# Designing a nanobody against a Methanococcales ThiamineS protein

Target, the ThiamineS protein: MDLTIKFFAKCREDFGEGLKISIDLDEVSILKLIEILENDYNLQLKEDFENGKIIVSKDFEIVSSNDVIDKNSEIGIYPPVSGG

Starting nanobody, numbered sequentially rather than by an antibody scheme: DVQLVESGGGLVNPGGSLRLSCAASGRTSSIIAMGWFRQAPGKEREFVVAINTRGGTADAVSLEGRFTISRDNAKNTVYLQINSLRPEDTAVYYCASMLRGSSGSYIRPGGYSYWGQGTLVTVSS

The two are predicted to dock like this:
């Protein structure tokens, strides 16, 4: 499946605007995607994801580690919202 | 000690296509990814596309999928197919290699240790 990864705010400064990747899988969990991005694309995201320092969206909806991606999707990666 | 040689640049009409080549030689066994970057006059180097040794690819989002990377492992060569060329694609295109042990991002120039001399692509208006 093909995924579009976009980085926002501070994440965009750290990692760039984004990238489009191809994953030869029919489905992937959010946690597995983070591992793929870190291990295969050198995007150092796992520690921050596990510590709540980044938020992930799938097709503009916030998702968690156990959620599954099973079709071509847009994945957003954000820092957490500051208190208001 | 990796040497990268780009070729295939030239003058092309808008809407046209080009295929660039990047041949790697030297200590190529340490390469974990090869990528293409471009630099227009007065601009910083911009990520275009990369491919890793496992065949995974990454494309710049802003380029709308018009840029495709492929690899011939037997020749240690990567290719950049550029379709639907536009005047804003005019730039020097650089091939770069990322080595084992790099902690840099695929989409940042700093992750790549060796660079080619570049090949100029000019899209006429």
């Amino acid at each position: 499946m093909d995924l579009t990864i976009k980085f926002f705010a501070k994440c965009r400064e750290d990692f760039g605007e984004g990238l489009k990747i191809s994953i030869d899988l029919d489905e992937v969990s959010i946690l597995k995607l983070i591992e793929i991005l870190e291990n295969d694309y050198n995007l150092q995201l796992k520690e921050d994801f596990e510590n709540g320092k980044i938020i992930v969206s799938k097709d503009f909806e916030i998702v968690s580690s156990n959620d599954v991606i099973d079709k071509n999707s847009e994945i957003g990666i954000y820092p957490p919202v500051s208190g208001g | 000690d990796v040497q990268l040689v780009e070729s295939g640049g030239g003058l092309v009409n808008p809407g046209g296509s080009l295929r660039l080549s990047c041949a790697a030689s030297g200590r190529t066994s340490s390469i974990i990814a090869m990528g293409w970057f471009r630099q227009a006059p007065g601009k910083e180097r911009e990520f275009v596309v990369a491919i890793n040794t496992r065949g995974g690819t990454a494309d710049a989002v802003s380029l709308e999928g018009r840029f495709t990377i492929s690899r011939d492992n037997a020749k240690n060569t990567v290719y950049l197919q550029i379709n639907s060329l536009r005047p804003e694609d005019t730039a020097v295109y650089y091939c770069a290699s990322m080595l084992r042990g790099s902690s840099g991002s695929y989409i940042r120039p700093g992750g790549y240790s060796y660079w080619g001399q570049g090949t100029l692509v000019t899209v006429s208006s």

All structures and binding outcomes here are computed predictions, not measurements.

## 1. I107R/R108T

In the binder's CDR3, I107 rests against target F15, G16 and L19, while R108 hydrogen-bonds to the backbone of target E13. Is I107R/R108T predicted to be deleterious to binding?

Result: Yes, and the starting design remains the incumbent. The mutant has no reliable pose. A charge may suit the nonpolar patch around F15 poorly, but either swap could be responsible.

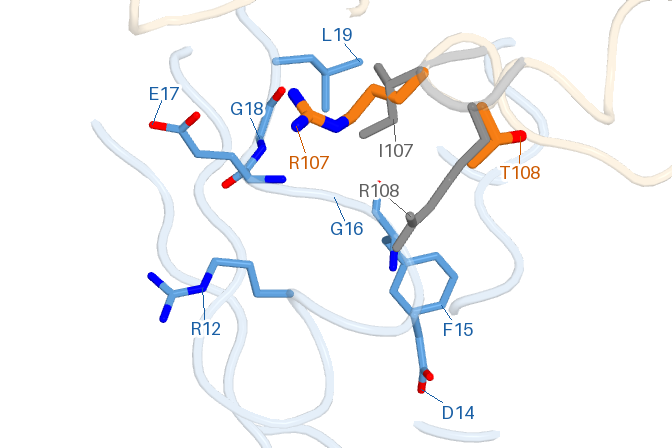
I107R/R108T laid onto the earlier pose near target F15, G16 and L19, with old side chains gray, new ones orange and target residues blue. Throughout, dashed lines are the polar contacts of just the one model drawn; the text follows the consensus of the predictions, so the two can differ.

## 2. S103T/R108L

Binder S103 only grazes target N42 and Q44, and R108 bonds to the target's E13 backbone. Is predicted binding enhanced by S103T/R108L?

Result: Yes, greatly, and this mutant becomes the incumbent. T103 stays peripheral, while L108 lies against target F15 and G16. Binder S105 gains packing and a backbone bond at F15, and binder M98 meets target N42. Nonpolar cover for F15 is a plausible cause, though the swaps are not separated.

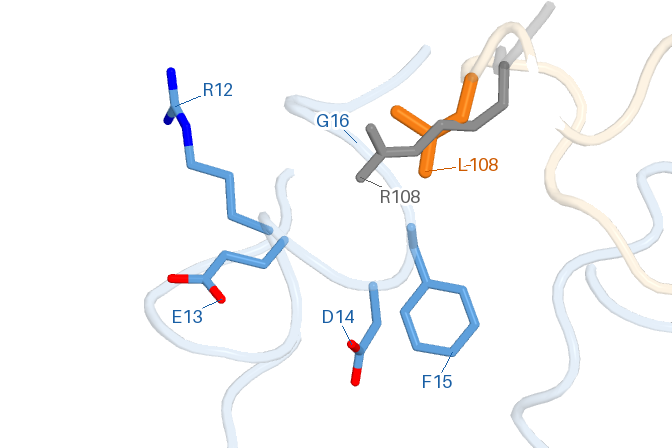
R108L beside target E13, F15 and G16.

## 3. S102F/S105N

The backbone of binder S102 bonds to target N42, and S105 touches target F15 and bonds to its backbone. Does S102F/S105N compromise modelled recognition of the target?

Result: Yes, severely, so the incumbent stays. No dependable pose emerges to explain the loss, although larger side chains might crowd this stretch of CDR3.

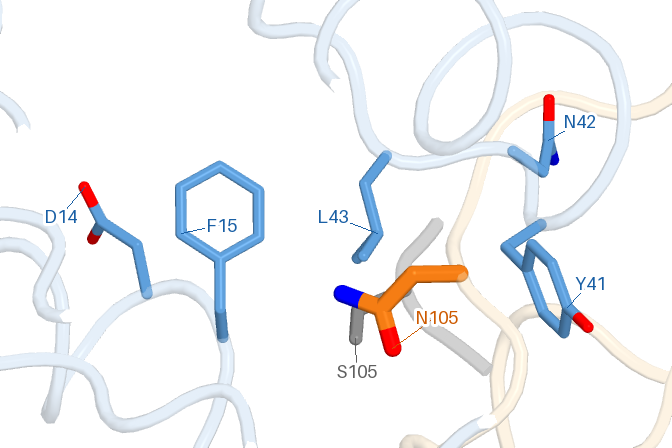
S105N near target F15, N42 and L43.

## 4. I107V

Binder I107 now contacts target F7, F15, G16, G18 and L19. How is the computed thermodynamic favourability of binding affected by I107V?

Result: It is about the same, and the incumbent is kept. The shorter valine retains only G16, which suggests that filling this patch completely is not essential.

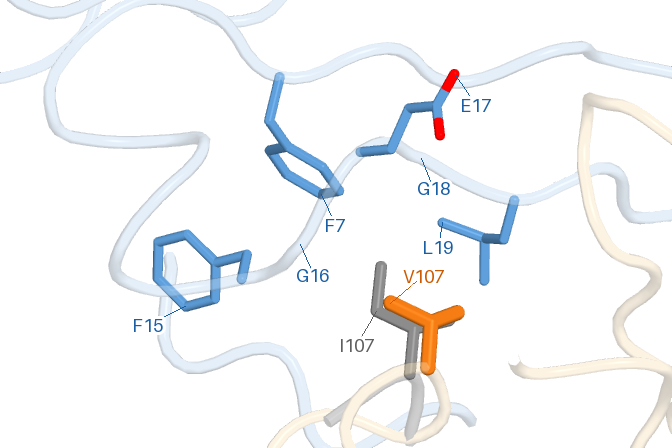
I107V among target F7, F15, G16 and L19.

## 5. I107L/L108R

Binder I107 covers that same patch, and L108 leans on target F15 and G16. Is I107L/L108R expected to be deleterious to binding?

Result: Yes, and neither swap is kept. L107 preserves the isoleucine's contacts, whereas R108 trades packing for hydrogen bonds to the backbone of target R12 and E13. Lost nonpolar contact at 108 is the likelier cause, though the pair cannot prove it.

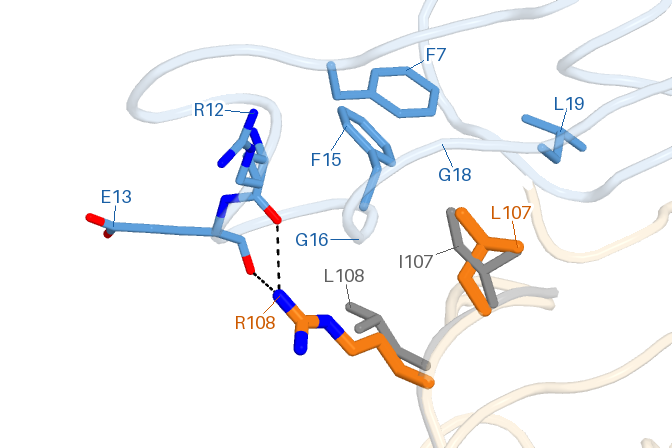
I107L/L108R near target R12, E13, F15 and L19.

## 6. S105D/Y106S

Binder S105 bonds to the target's F15 backbone. Binder Y106 bonds to the backbone of target D40 and lies against Y41 and N42. Is modelled binding enhanced by S105D/Y106S?

Result: No, it is greatly diminished, and the incumbent stands. D105 touches target F15 and L43 but bonds to the Q44 backbone instead. S106 bonds to the target's Y41 backbone, without the ring's packing. Binder T57 and V61 gain backbone bonds, S102 loses its own, and I107 leaves target G16 and G18 for L43. The interface seems to shift into a poorer fit.

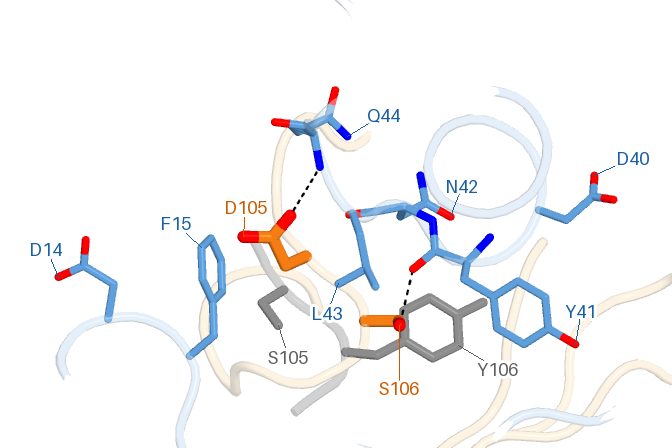
S105D/Y106S near target F15, Y41, L43 and Q44.

## 7. S105N

Binder S105, which touches target F15 and bonds to its backbone, now changes alone. Does S105N compromise predicted recognition?

Result: Yes, severely, and serine stays. N105 contacts target F15 and L43 but loses the hydrogen bond. Serine's small hydroxyl probably reaches the backbone in a way that larger polar groups cannot. This swap could be enough to explain the loss in mutant 3.

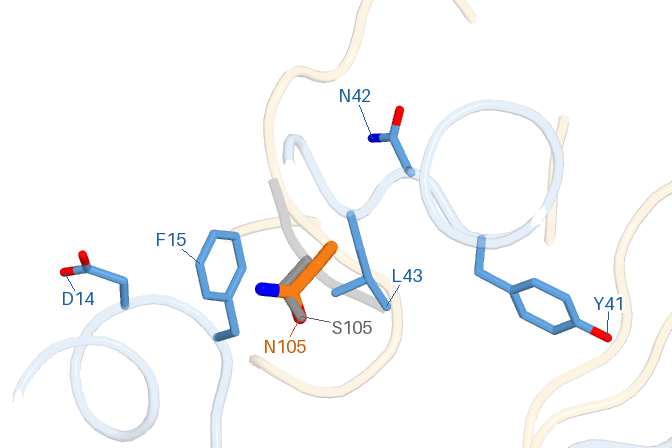
S105N beside target F15 and L43.

## 8. L108I

Binder L108 sits against target F15 and G16. How does L108I affect the computed favourability of binding?

Result: It goes down, so leucine is retained. I108 touches the same residues, and the contacts do not explain the drop. Branching closer to the backbone may fit less well, implying that shape matters as well as hydrophobicity.

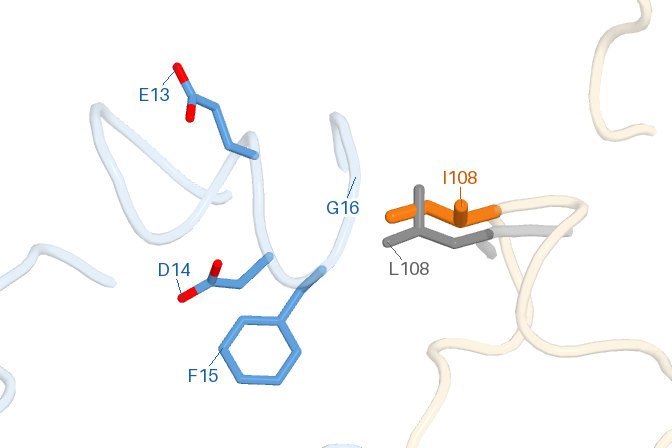
L108I beside target F15 and G16.

## 9. Y106F

Binder Y106 bonds to the backbone of target D40 and packs against Y41 and N42. Is Y106F predicted to be deleterious to binding?

Result: No, it is highly advantageous, and this mutant becomes the incumbent. F106 keeps the packing against target Y41 and gives up the D40 bond and N42 contact. Lost contacts do not explain a gain, but the hydroxyl may cost more to strip of water than its bond repays.

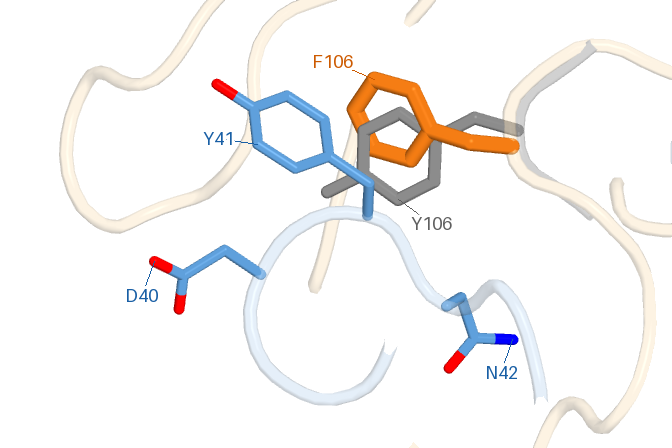
Y106F beside target D40, Y41 and N42.

## 10. G104R/S105E

The backbone of binder G104 bonds to target N42, and S105 bonds to the target's F15 backbone. Is expected binding enhanced by G104R/S105E?

Result: No, it is sharply diminished, and the incumbent is unchanged. The pose is too uncertain to interpret. The loss fits a need for serine at 105, although replacing the flexible glycine could also contribute.

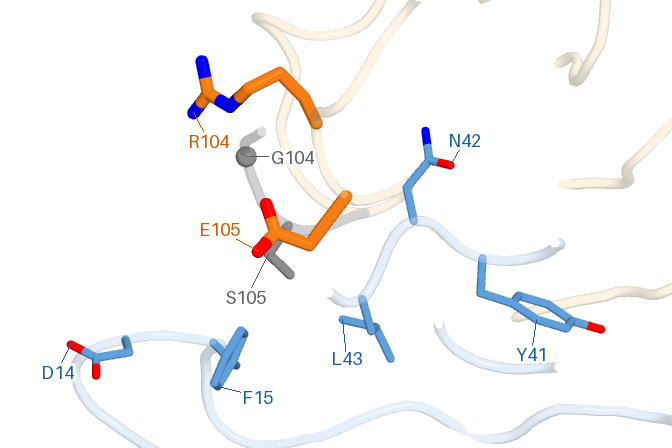
G104R/S105E near target F15, N42 and L43.

## 11. M98Q/G104Y

In CDR3, binder M98 rests on target N42, and G104 bonds to it through the backbone. Does M98Q/G104Y compromise modelled recognition?

Result: Yes, severely, and both swaps are dropped. Q98 hydrogen-bonds to N42, Y104 keeps the backbone bond, and binder V61 gains contact with target T4. None of this explains the loss; the loop may need glycine's flexibility or methionine's packing.

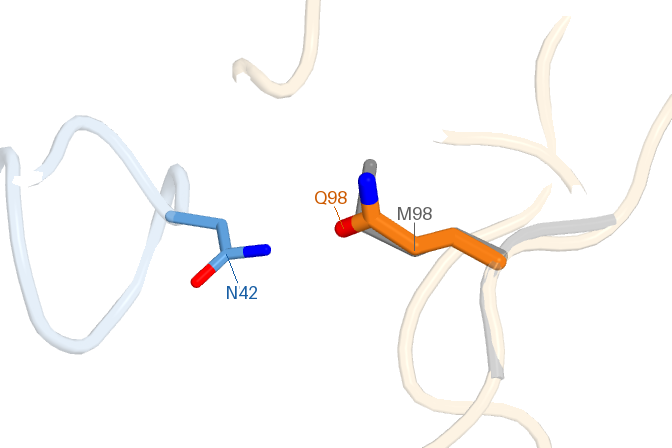
M98Q beside target N42.

## 12. A58I

In CDR2, binder A58 nestles against target L19 and Y41. How is the predicted favourability of binding affected by A58I?

Result: It falls steeply, so alanine stays. I58 touches the same residues, and binder V61 and F106 gain contact with target T4 and N42, respectively. However, binder T57 loses its backbone bond to Y41, suggesting that the extra bulk pushes CDR2 out of place.

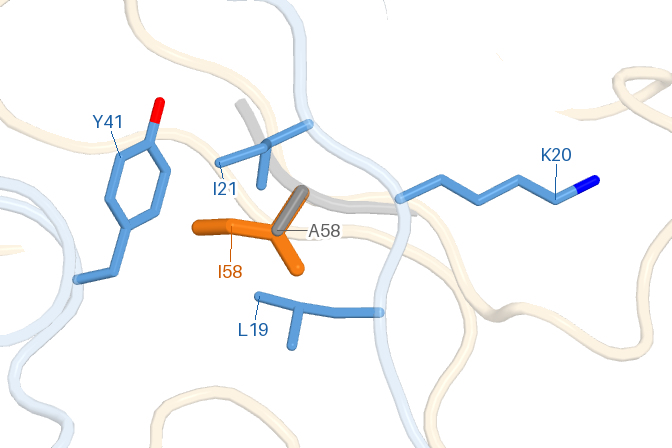
A58I beside target L19 and Y41.

## 13. I107L

In the incumbent, binder I107 contacts target F15, G16, G18 and L19. Is I107L expected to be deleterious to binding?

Result: No, it is roughly neutral and is not adopted. Leucine keeps these contacts and adds target F7. As with valine, the site appears tolerant of aliphatic shape, which further implicates L108R in mutant 5.

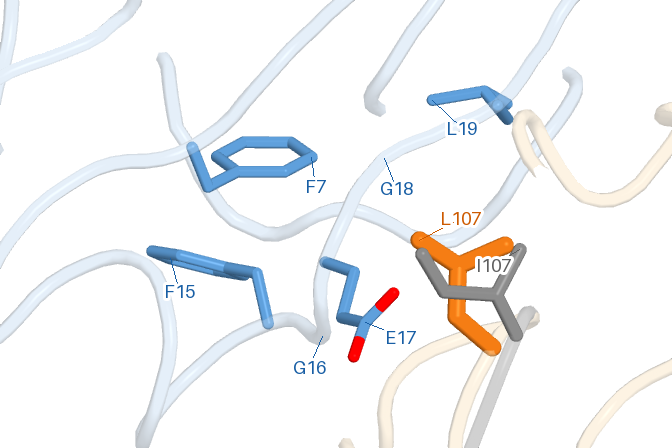
I107L among target F7, F15, G16 and L19.

## 14. G56K/T57I

In CDR2, binder G56 scarcely reaches target Y41, while the backbone of T57 bonds to it. Is computed binding enhanced by G56K/T57I?

Result: Yes, and this mutant becomes the incumbent. K56 lies against target D40 and Y41, and I57 preserves the backbone bond. Lysine's long chain may add useful packing, with its charge suiting the acidic D40, but neither swap is tested alone.

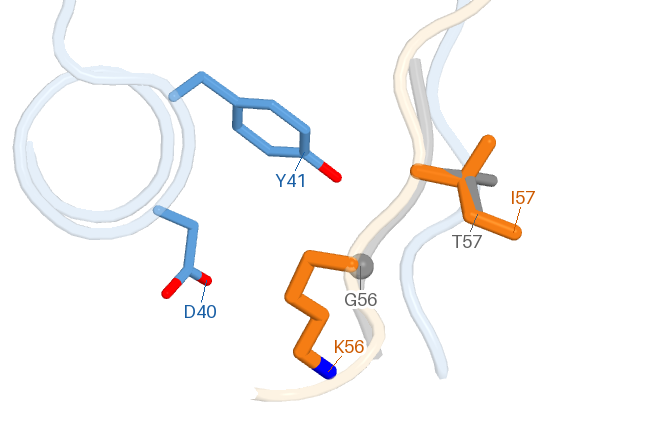
G56K/T57I beside target D40 and Y41.

## 15. N52L/I107P

Binder N52, in CDR2, bonds to the backbone of target D40, and I107 covers target F15, G16, G18 and L19. Does N52L/I107P compromise predicted recognition?

Result: Yes, severely, and the incumbent holds. L52 touches target Y41 but cannot make the D40 bond, and P107 only skims its patch. Binder I57 and F106 both lose backbone bonds to Y41. The missing polar anchor, proline's rigid backbone or both may unsettle the loops.

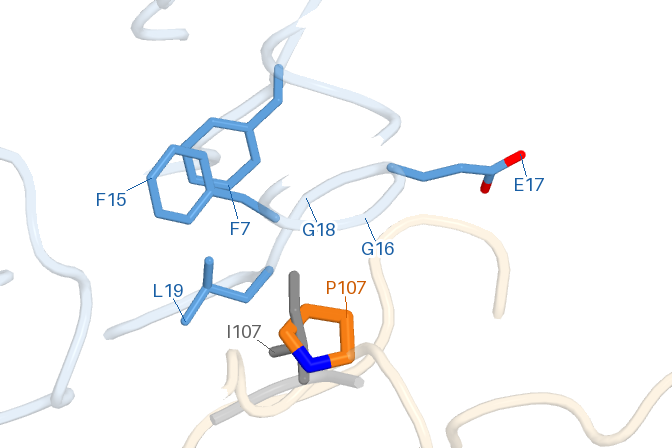
I107P near target F15, G16, G18 and L19.

## 16. I107L

Binder I107 still contacts target F15, G16, G18 and L19, now with K56 and I57 present in CDR2. How does I107L affect the modelled favourability of binding here?

Result: It is essentially unaffected, and isoleucine stays. L107 again adds target F7, while binder F106 loses its backbone bond with target Y41. These changes may offset each other, or both may matter little.

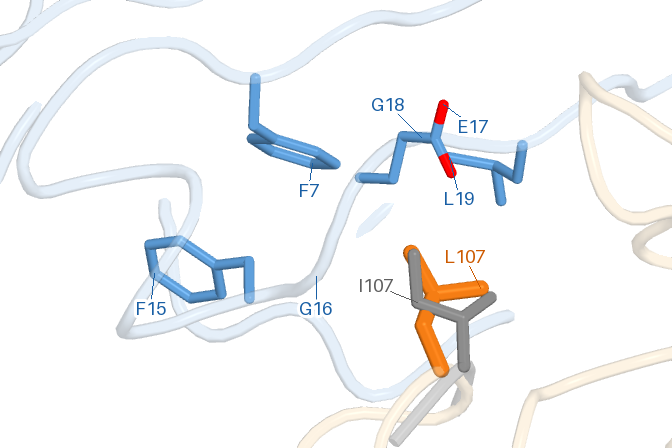
I107L beside target F7, F15, G18 and L19.

## What this target wants from a binder

The best design is mutant 14, carrying G56K/T57I/S103T/Y106F/R108L. It has a confidently modelled interface and is predicted to bind far better than the starting nanobody.

Final sequence: DVQLVESGGGLVNPGGSLRLSCAASGRTSSIIAMGWFRQAPGKEREFVVAINTRGKIADAVSLEGRFTISRDNAKNTVYLQINSLRPEDTAVYYCASMLRGSTGSFILPGGYSYWGQGTLVTVSS

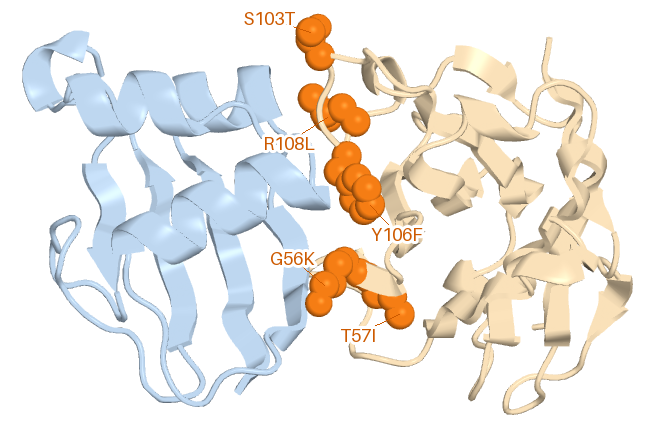
The final complex, with the target pale blue, the binder pale orange and side chains that differ from the start as orange spheres.

Around target F15, G16 and L19, the predictions favor nonpolar cover from CDR3. Binder position 108 does best with leucine, while 107 accepts isoleucine, leucine or valine. Beside them, binder 105 prefers serine, which bonds to the F15 backbone.

Around target D40, Y41 and N42, they favor phenylalanine over tyrosine at binder 106, a small alanine at 58, and the K56/I57 pair. The final model also keeps binder N52's bond and R54's salt bridge to D40, M98's packing on N42, and backbone bonds from S102 and G104 to N42. Binder D59 pairs with the target's K20 backbone, and framework V61 rests on target T4, G18 and L19. These supporting positions are never varied alone.

The predictions argue against extra bulk at binder 58, larger polar residues at 105 and isoleucine at 108. With less certainty, because the evidence comes from paired swaps, they also disfavor arginine at 107 or 108, proline at 107, serine at 106, and replacing N52, M98, S102 or G104.